Interviewer: The binder covers a patch where helices meet a strand, a mix of oily, aromatic and acidic side chains with a few basic ones at the edge. The target is a nucleotidyltransferase domain-containing protein from Micrococcaceae, and its sequence is MGSPKWREQPIQVTLFGSAARREMRHDSDIDLLFIVADGVGDQLYEAISDLAIDAYRLTGNDVRPMVYEVAEVHPAPIFDSIGREGVHIFGDSHWLSRQLNALTTPSLMPT
The binder is a 73-residue minibinder, and it starts as PSLYYARRIASSLERLFAAAPGMTPKRALRLYRIYRRAAERAIPPDASPEEVAEVERELERAYQSALRRIRRQ

Here is the predicted structure of the unmutated complex.
Amino acid sequence: MGSPKWREQPIQVTLFGSAARREMRHDSDIDLLFIVADGVGDQLYEAISDLAIDAYRLTGNDVRPMVYEVAEVHPAPIFDSIGREGVHIFGDSHWLSRQLNALTTPSLMPT
Amino acid sequence: PSLYYARRIASSLERLFAAAPGMTPKRALRLYRIYRRAAERAIPPDASPEEVAEVERELERAYQSALRRIRRQ
């Protein structure tokens, strides 16, 4: 493990917002959703900060992380938008949709 | 790195607190720490102590405002 990368990795990283809709302007934000395991160490959060500033240095656009631990994810309109329009960046591209389906699909049948 | 971008990071944190679902004190502190670290890295090394303090106050103000909003819920 000689990687200078992250000791803990996000479960899912997804680009959303205007960049995902291909509506970028020179002053548009780059919005990134990070789903992370419950109780991750501070090093992952520091890596997210470093990524945001490094991505700004490469692109010239503000980078805005939005971070949720697994237990914090719940149905909300922004997650529906991310599911429709998001661009997969890293990790499990289906985690968010599976979690939202599990939270909104009650088990009614004992089959 | 620039002071302008450091201030845009503080403004972005404020907008995130207003828009993001499921805001709690734990999430607010996490986002505050993430954005503070990024802003501190964006501040130029030749910034005056007063310029640094202004950026830090903007970030802390956004965080405290988020906490007050949470307590009213």

Designer: Every structure here is modelled, and every verdict on binding is a prediction resting on that computed interface; nothing is measured. In the starting model, the binder's second helix does much of the work. Its K26, R27 and R30 face the target's acidic E69 and E72, its I34 sits against the target's Y45 and V67, and its R37 and R41 reach the target's D50. Helix 1 lies across the target's I53, Y56, D62, R64 and M66.

Interviewer: Start with Y5L, on helix 1. Does it weaken the predicted interaction?

Designer: Y5 lies against the target's I53, Y56 and D62. No, the modelled interaction is essentially unaffected, and the reference stays as it is. L5 touches only Y56, and the binder's R41 loses a salt bridge with D54. Leucine is still oily, which may be enough to hold its place against Y56.

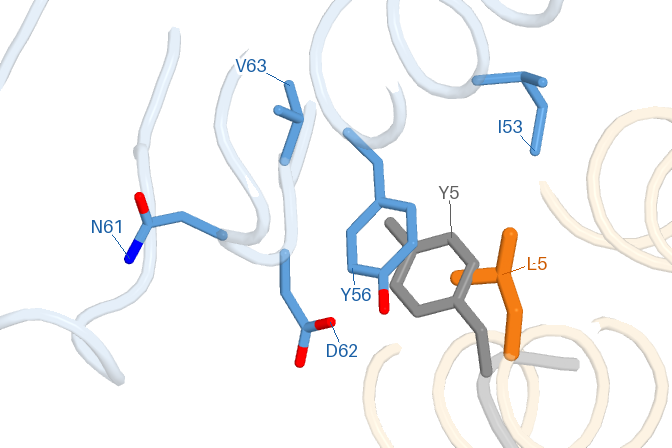
Y5L, with the old side chain in gray, the new one in orange and the target's I53, Y56, N61, D62 and V63 in blue. Here and below, any dashes link polar atoms that lie close in one sampled model; the discussion ignores those that don't recur across predictions.

Interviewer: Next is P1M, at the start of the chain. Is this mutant a predicted improvement over the reference?

Designer: P1 is in a loop and makes only slight contact with the target's R57. Yes, it is a predicted improvement, and P1M joins the reference. M1 now rests on I53, Y56 and R57, and the binder's A38 also comes into contact with I53. The likely reason is that a longer, oily side chain covers surface that proline leaves open.

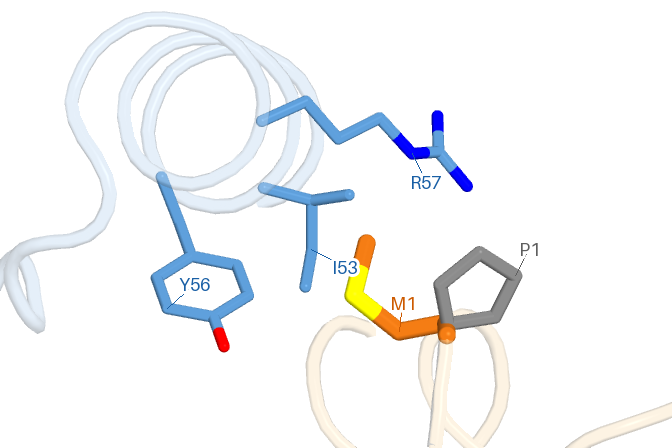
P1M beside the target's I53, Y56 and R57.

Interviewer: That brings up A38M, on helix 2. Gain, loss or neutral for predicted binding?

Designer: A38 touches only the target's I53. The prediction is a gain, and A38M is carried forward along with P1M. M38 spreads over S49, A52, I53 and P65, and the side chain of Y5 now hydrogen-bonds to the backbone of V63. There is a price: R30 loses a hydrogen bond to the backbone of V67, and I34 loses its contact with S49. The added oily contact probably outweighs that.

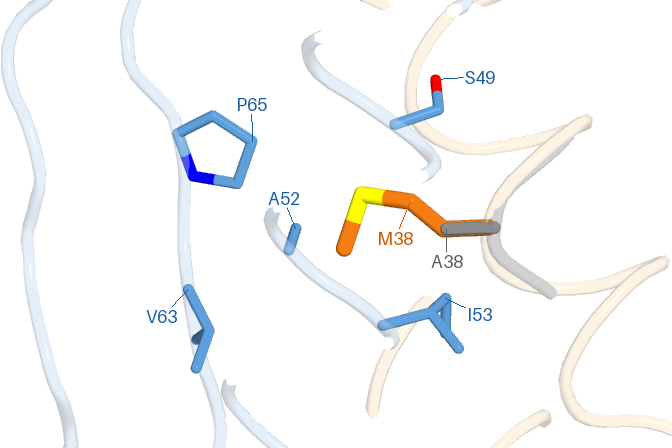
A38M beside the target's S49, A52, I53, V63 and P65.

Interviewer: Now S12R, on helix 1. What is its impact on predicted binding strength?

Designer: S12 is a small residue resting on the target's R64. Predicted binding strength decreases by a large margin, so serine stays. On paper R12 looks busy: it forms salt bridges with the target's D29 and D62, though it also sits close to the like-charged R64. Meanwhile Y5 loses its hydrogen bond to V63 and R27 loses one to Y68, while R30 gains one to the backbone of V67. The lost bonds may contribute, but the contacts don't fully explain so large a drop.

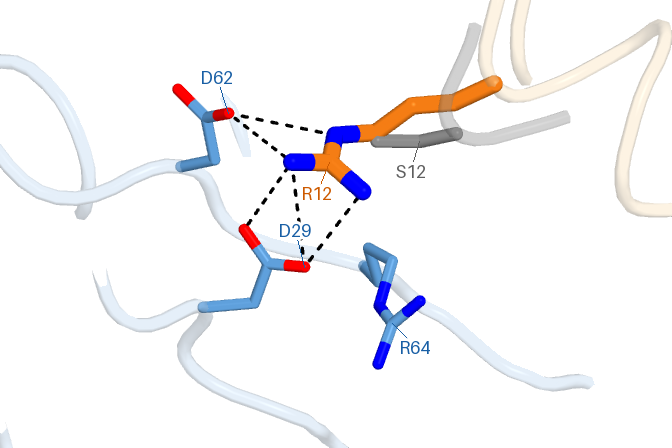
S12R beside the target's D29, D62 and R64.

Interviewer: Consider Y35M, on helix 2. Is it tolerated without loss of predicted affinity?

Designer: Y35 packs against the target's P65, and its side chain hydrogen-bonds to that residue's backbone. No, much of the predicted affinity is lost, and the reference is unchanged. M35 makes only marginal contact with P65, and S12 no longer touches R64, although R30 picks up a hydrogen bond to the backbone of V67. Methionine has no hydroxyl, so it can't replace tyrosine's hydrogen bond, and that is a plausible cause.

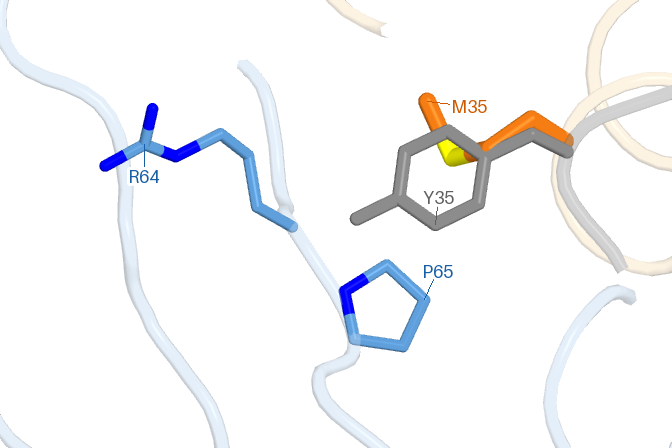
Y35M beside the target's R64 and P65.

Interviewer: Imagine a version that differs from the reference only by S12R + R41K. How would its predicted affinity compare?

Designer: S12 still rests on the target's R64. R41 has a salt bridge with D50, packs on I53 and sits near the like-charged R57. The prediction is far lower affinity than the reference, so neither substitution is kept. R12 bridges D29 and D62 again, and Y5 again loses its bond to V63. K41 keeps both the salt bridge with D50 and the contact with I53. S12R alone already costs about this much, so the mutant says little about R41K.

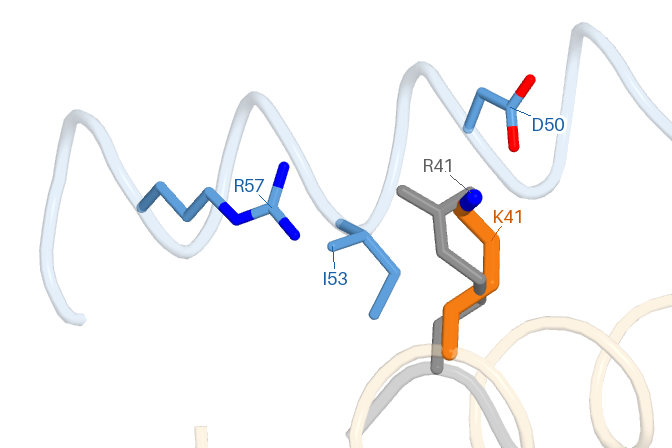
R41K beside the target's D50, I53 and R57.

Interviewer: Take another pair, Y5N + M38Y. Does it weaken the predicted interaction?

Designer: In the reference, Y5 touches the target's Y56 and D62 and hydrogen-bonds to the backbone of V63, while M38 covers S49, A52, I53 and P65. Yes, the pair weakens the modelled interaction severely, and the reference stands. N5 hydrogen-bonds to Y56 and D62. Y38 packs on A52, I53 and V63 and bonds to V63's backbone, but it gives up S49 and P65. R8 gains a salt bridge with D29, and M1 lets go of R57. Part of the oily contact is gone, which may matter, but the two substitutions can't be separated.

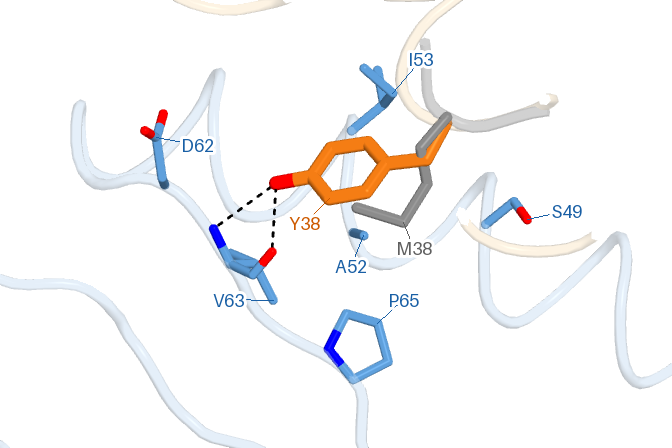
M38Y beside the target's S49, A52, I53, D62, V63 and P65.

Interviewer: What about I34K, in the middle of helix 2? Is it a predicted improvement over the reference?

Designer: I34 packs on the target's Y45 and V67, and its own backbone hydrogen-bonds to S49. No, it's a long step backward in the prediction, and isoleucine stays. The model can't place this mutant with confidence, so there are no new contacts to read. A reasonable inference is that a charged lysine is a poor fit for a spot lined by Y45 and V67.

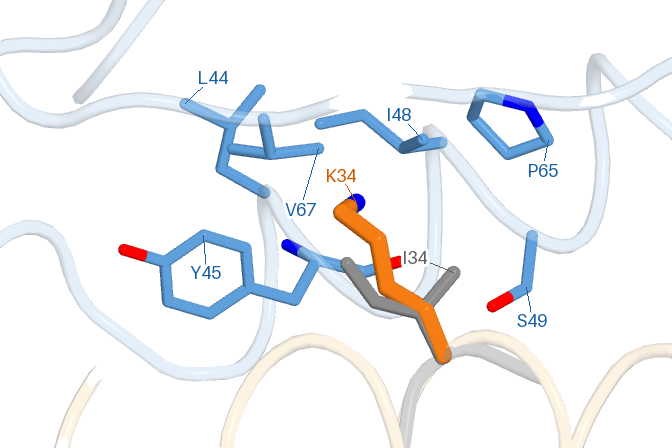
I34K laid onto the reference's pose, with the target's L44, Y45, I48, S49, P65 and V67.

Interviewer: Then there is R30L + R37K, both on helix 2. Gain, loss or neutral, as predicted?

Designer: R30 packs on the target's Y45, V67 and E69, hydrogen-bonds to Y45, and forms salt bridges with E69 and E72. R37 packs on E46 and S49 and pairs with D50. The prediction is a loss, and a large one, so both arginines remain. L30 keeps only Y45 and V67, while K37 swaps D50 for a salt bridge with E46. Some contacts appear elsewhere: R15 pairs with D29, L16 touches R64 and L31 touches M66. Leucine has no charge to offer E69 and E72, which probably hurts, though the share due to R37K is unknown.

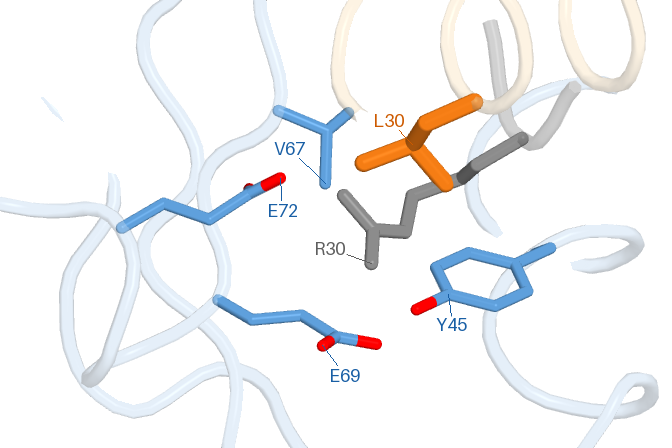
R30L beside the target's Y45, V67, E69 and E72.

Interviewer: Y5L comes back, this time as Y5L + K26R. What is the impact on predicted binding strength?

Designer: Y5 now has its hydrogen bond to V63's backbone as well as its contacts with Y56 and D62, and K26 has a salt bridge with the target's E69. Predicted binding strength decreases, plainly but not drastically, and the reference is kept. L5 touches only Y56. R26 pairs with both E69 and E72, and R30 gains a bond to V67's backbone, but M1 loses I53, Y56 and R57. Leucine can't make tyrosine's hydrogen bond, a likely part of the cost now that the reference has that bond. Still, the pair isn't separated here.

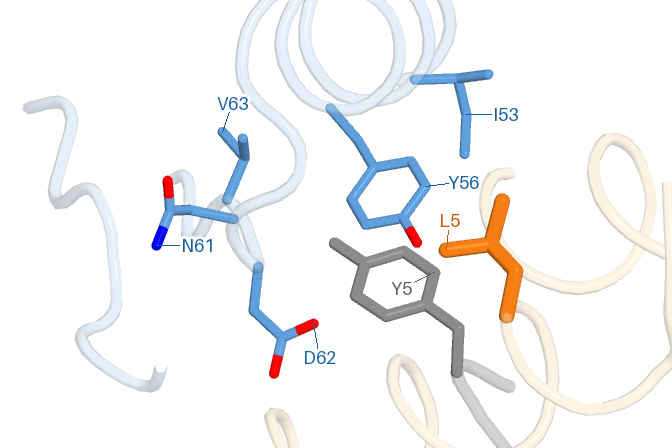
Y5L beside the target's I53, Y56, N61, D62 and V63.

Interviewer: And S12R + K26R? Is that tolerated without loss of predicted affinity?

Designer: The old contacts are the same, S12 on the target's R64 and K26 paired with E69. No, predicted affinity falls sharply, and neither substitution is adopted. R12 again pairs with D29 and D62, and R26 with E69 and E72. Y5 loses its bond to V63, and L16 comes away from M66. This fits the heavy cost of S12R alone, and the extra salt bridge at position 26 doesn't rescue it.

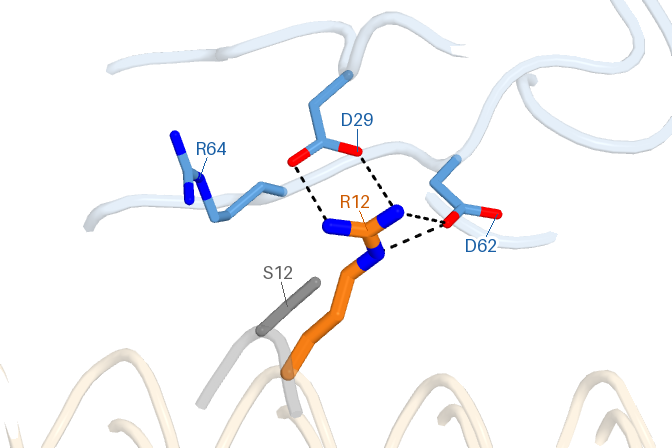
S12R beside the target's D29, D62 and R64.

Interviewer: Imagine the reference with only L16F, on helix 1. How would its predicted affinity compare?

Designer: L16 packs on the target's M66. The prediction is comparable affinity, roughly unchanged, so the reference keeps leucine. F16 has lost M66 and only grazes P65. The contacts don't show why that loss costs so little.

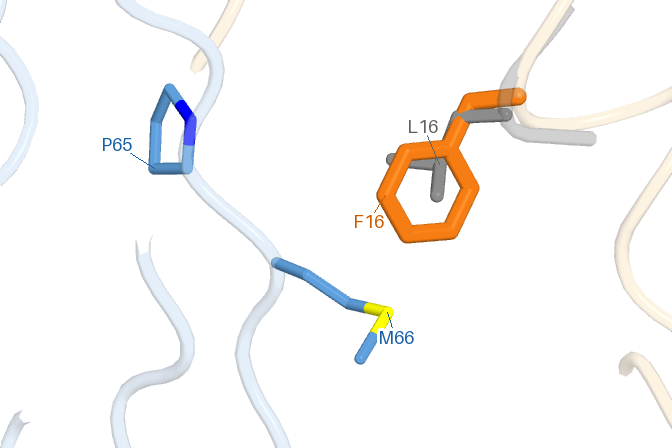
L16F beside the target's P65 and M66.

Interviewer: The same position comes up in L16M + K26R. Does this mutant weaken the predicted interaction?

Designer: L16 sits on the target's M66, and K26 pairs with E69. No, the modelled interaction tightens, and both substitutions enter the reference, alongside P1M and A38M. M16 touches R64 as well as M66, and R26 bridges both E69 and E72. Nearby, A20 now meets M66, and P21 packs on Y68 and H74. Wider oily contact and a second salt bridge may both help, but neither substitution is tested alone.

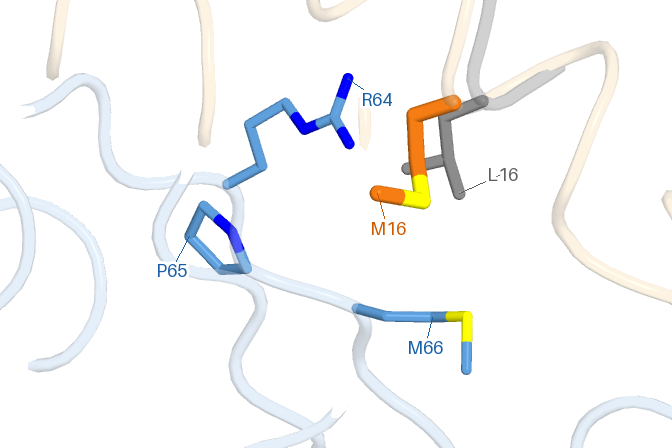
L16M beside the target's R64, P65 and M66.

Interviewer: With those in place, take R37Y. Is it a predicted improvement over the reference?

Designer: R37's side chain hydrogen-bonds to the backbone of the target's E46, packs on E46 and S49, and forms a salt bridge with D50. No, it's on par in the prediction, and arginine stays. Y37 hydrogen-bonds to D42 and packs on Y45 and E46. The binder's R41 gains a salt bridge with E46 and moves out of R57's way. Those new contacts may make up for the lost charge at 37.

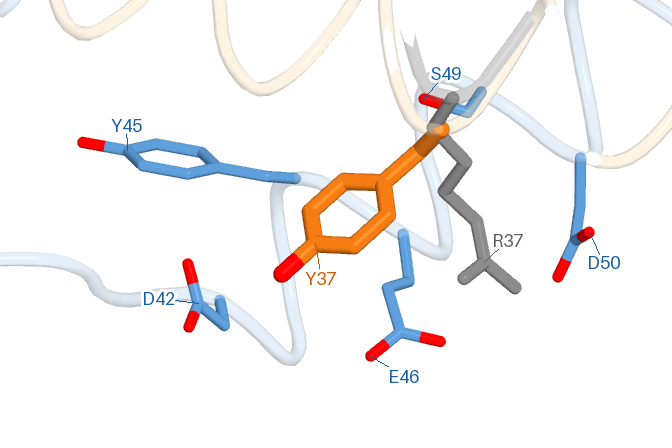
R37Y beside the target's D42, Y45, E46, S49 and D50.

Interviewer: R30F puts an aromatic ring on helix 2. Gain, loss or neutral for predicted binding?

Designer: R30 packs on the target's Y45, V67 and E69, hydrogen-bonds to Y45 and to V67's backbone, and pairs with E69 and E72. The prediction is a plain loss, so R30 remains. F30 packs on V40, Y45 and V67. R33 now touches Y45, and I34 reaches I48 and P65, but R26 loses its salt bridge with E72. As with leucine here, an uncharged side chain gives up the pairing with E69 and E72, and more oily contact doesn't seem to repay it.

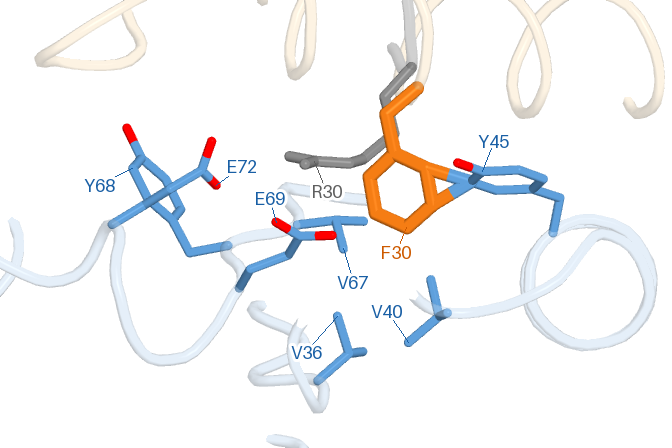
R30F beside the target's V36, V40, Y45, V67, Y68, E69 and E72.

Interviewer: Y35F removes just a hydroxyl. What is its impact on predicted binding strength?

Designer: Y35 packs on the target's P65 and hydrogen-bonds to its backbone. Predicted binding strength decreases by a large margin, and tyrosine stays. F35 still packs on P65, but the hydrogen bond is gone. Elsewhere, M1 loses I53, Y5 loses its bond to V63, and A20 loses M66. Since the hydroxyl is the only thing removed, its hydrogen bond is probably important here.

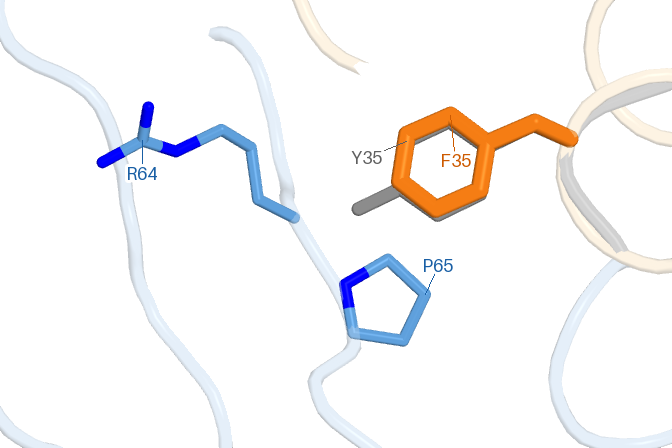
Y35F beside the target's R64 and P65.

Interviewer: So where does the reference end up?

Designer: It carries P1M, L16M, K26R and A38M, and it is predicted to bind far better than the starting design. The best design overall is MSLYYARRIASSLERMFAAAPGMTPRRALRLYRIYRRMAERAIPPDASPEEVAEVERELERAYQSALRRIRRQ

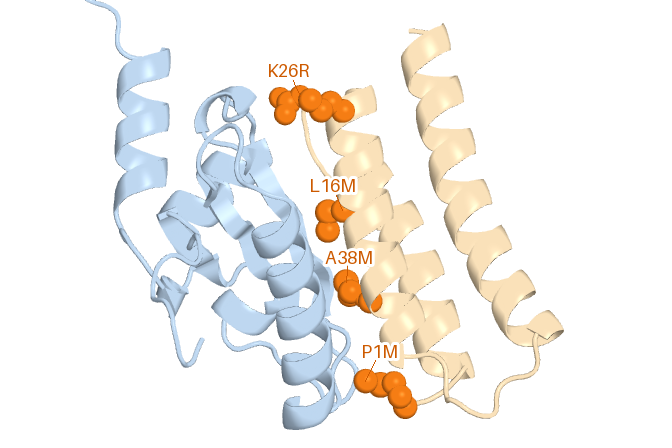
The whole complex, with the target in pale blue, the binder in pale orange and the side chains that differ from the start as orange spheres.

Interviewer: What does this target want from a binder?

Designer: The predictions favor a tyrosine at 35, because both methionine and phenylalanine cost a great deal there. They favor a positive charge at 30, facing the target's E69 and E72. Phenylalanine loses there on its own, and leucine loses as part of a pair. Position 34 appears to need an oily side chain against Y45 and V67, and lysine fares very badly.

Interviewer: And around the edges?

Designer: Methionine at 1 and 38 is favored, reaching the oily surface around I53. Position 12 should stay small as far as these mutants show: arginine does badly all three times, even while forming salt bridges. So a new salt bridge is no guarantee of a better prediction.

Interviewer: Where is there room, or doubt?

Designer: Position 16 accepts phenylalanine, and position 37 accepts tyrosine, both without a predicted change. Leucine at 5 is neutral in the starting design but appears in a losing pair later, so tyrosine is the safer choice. Arginine at 26 can reach both E69 and E72, but it appears in one winning pair and two losing ones, so its own value is open, as is that of methionine at 16. Lysine at 41 is also unresolved, since it is seen only beside S12R.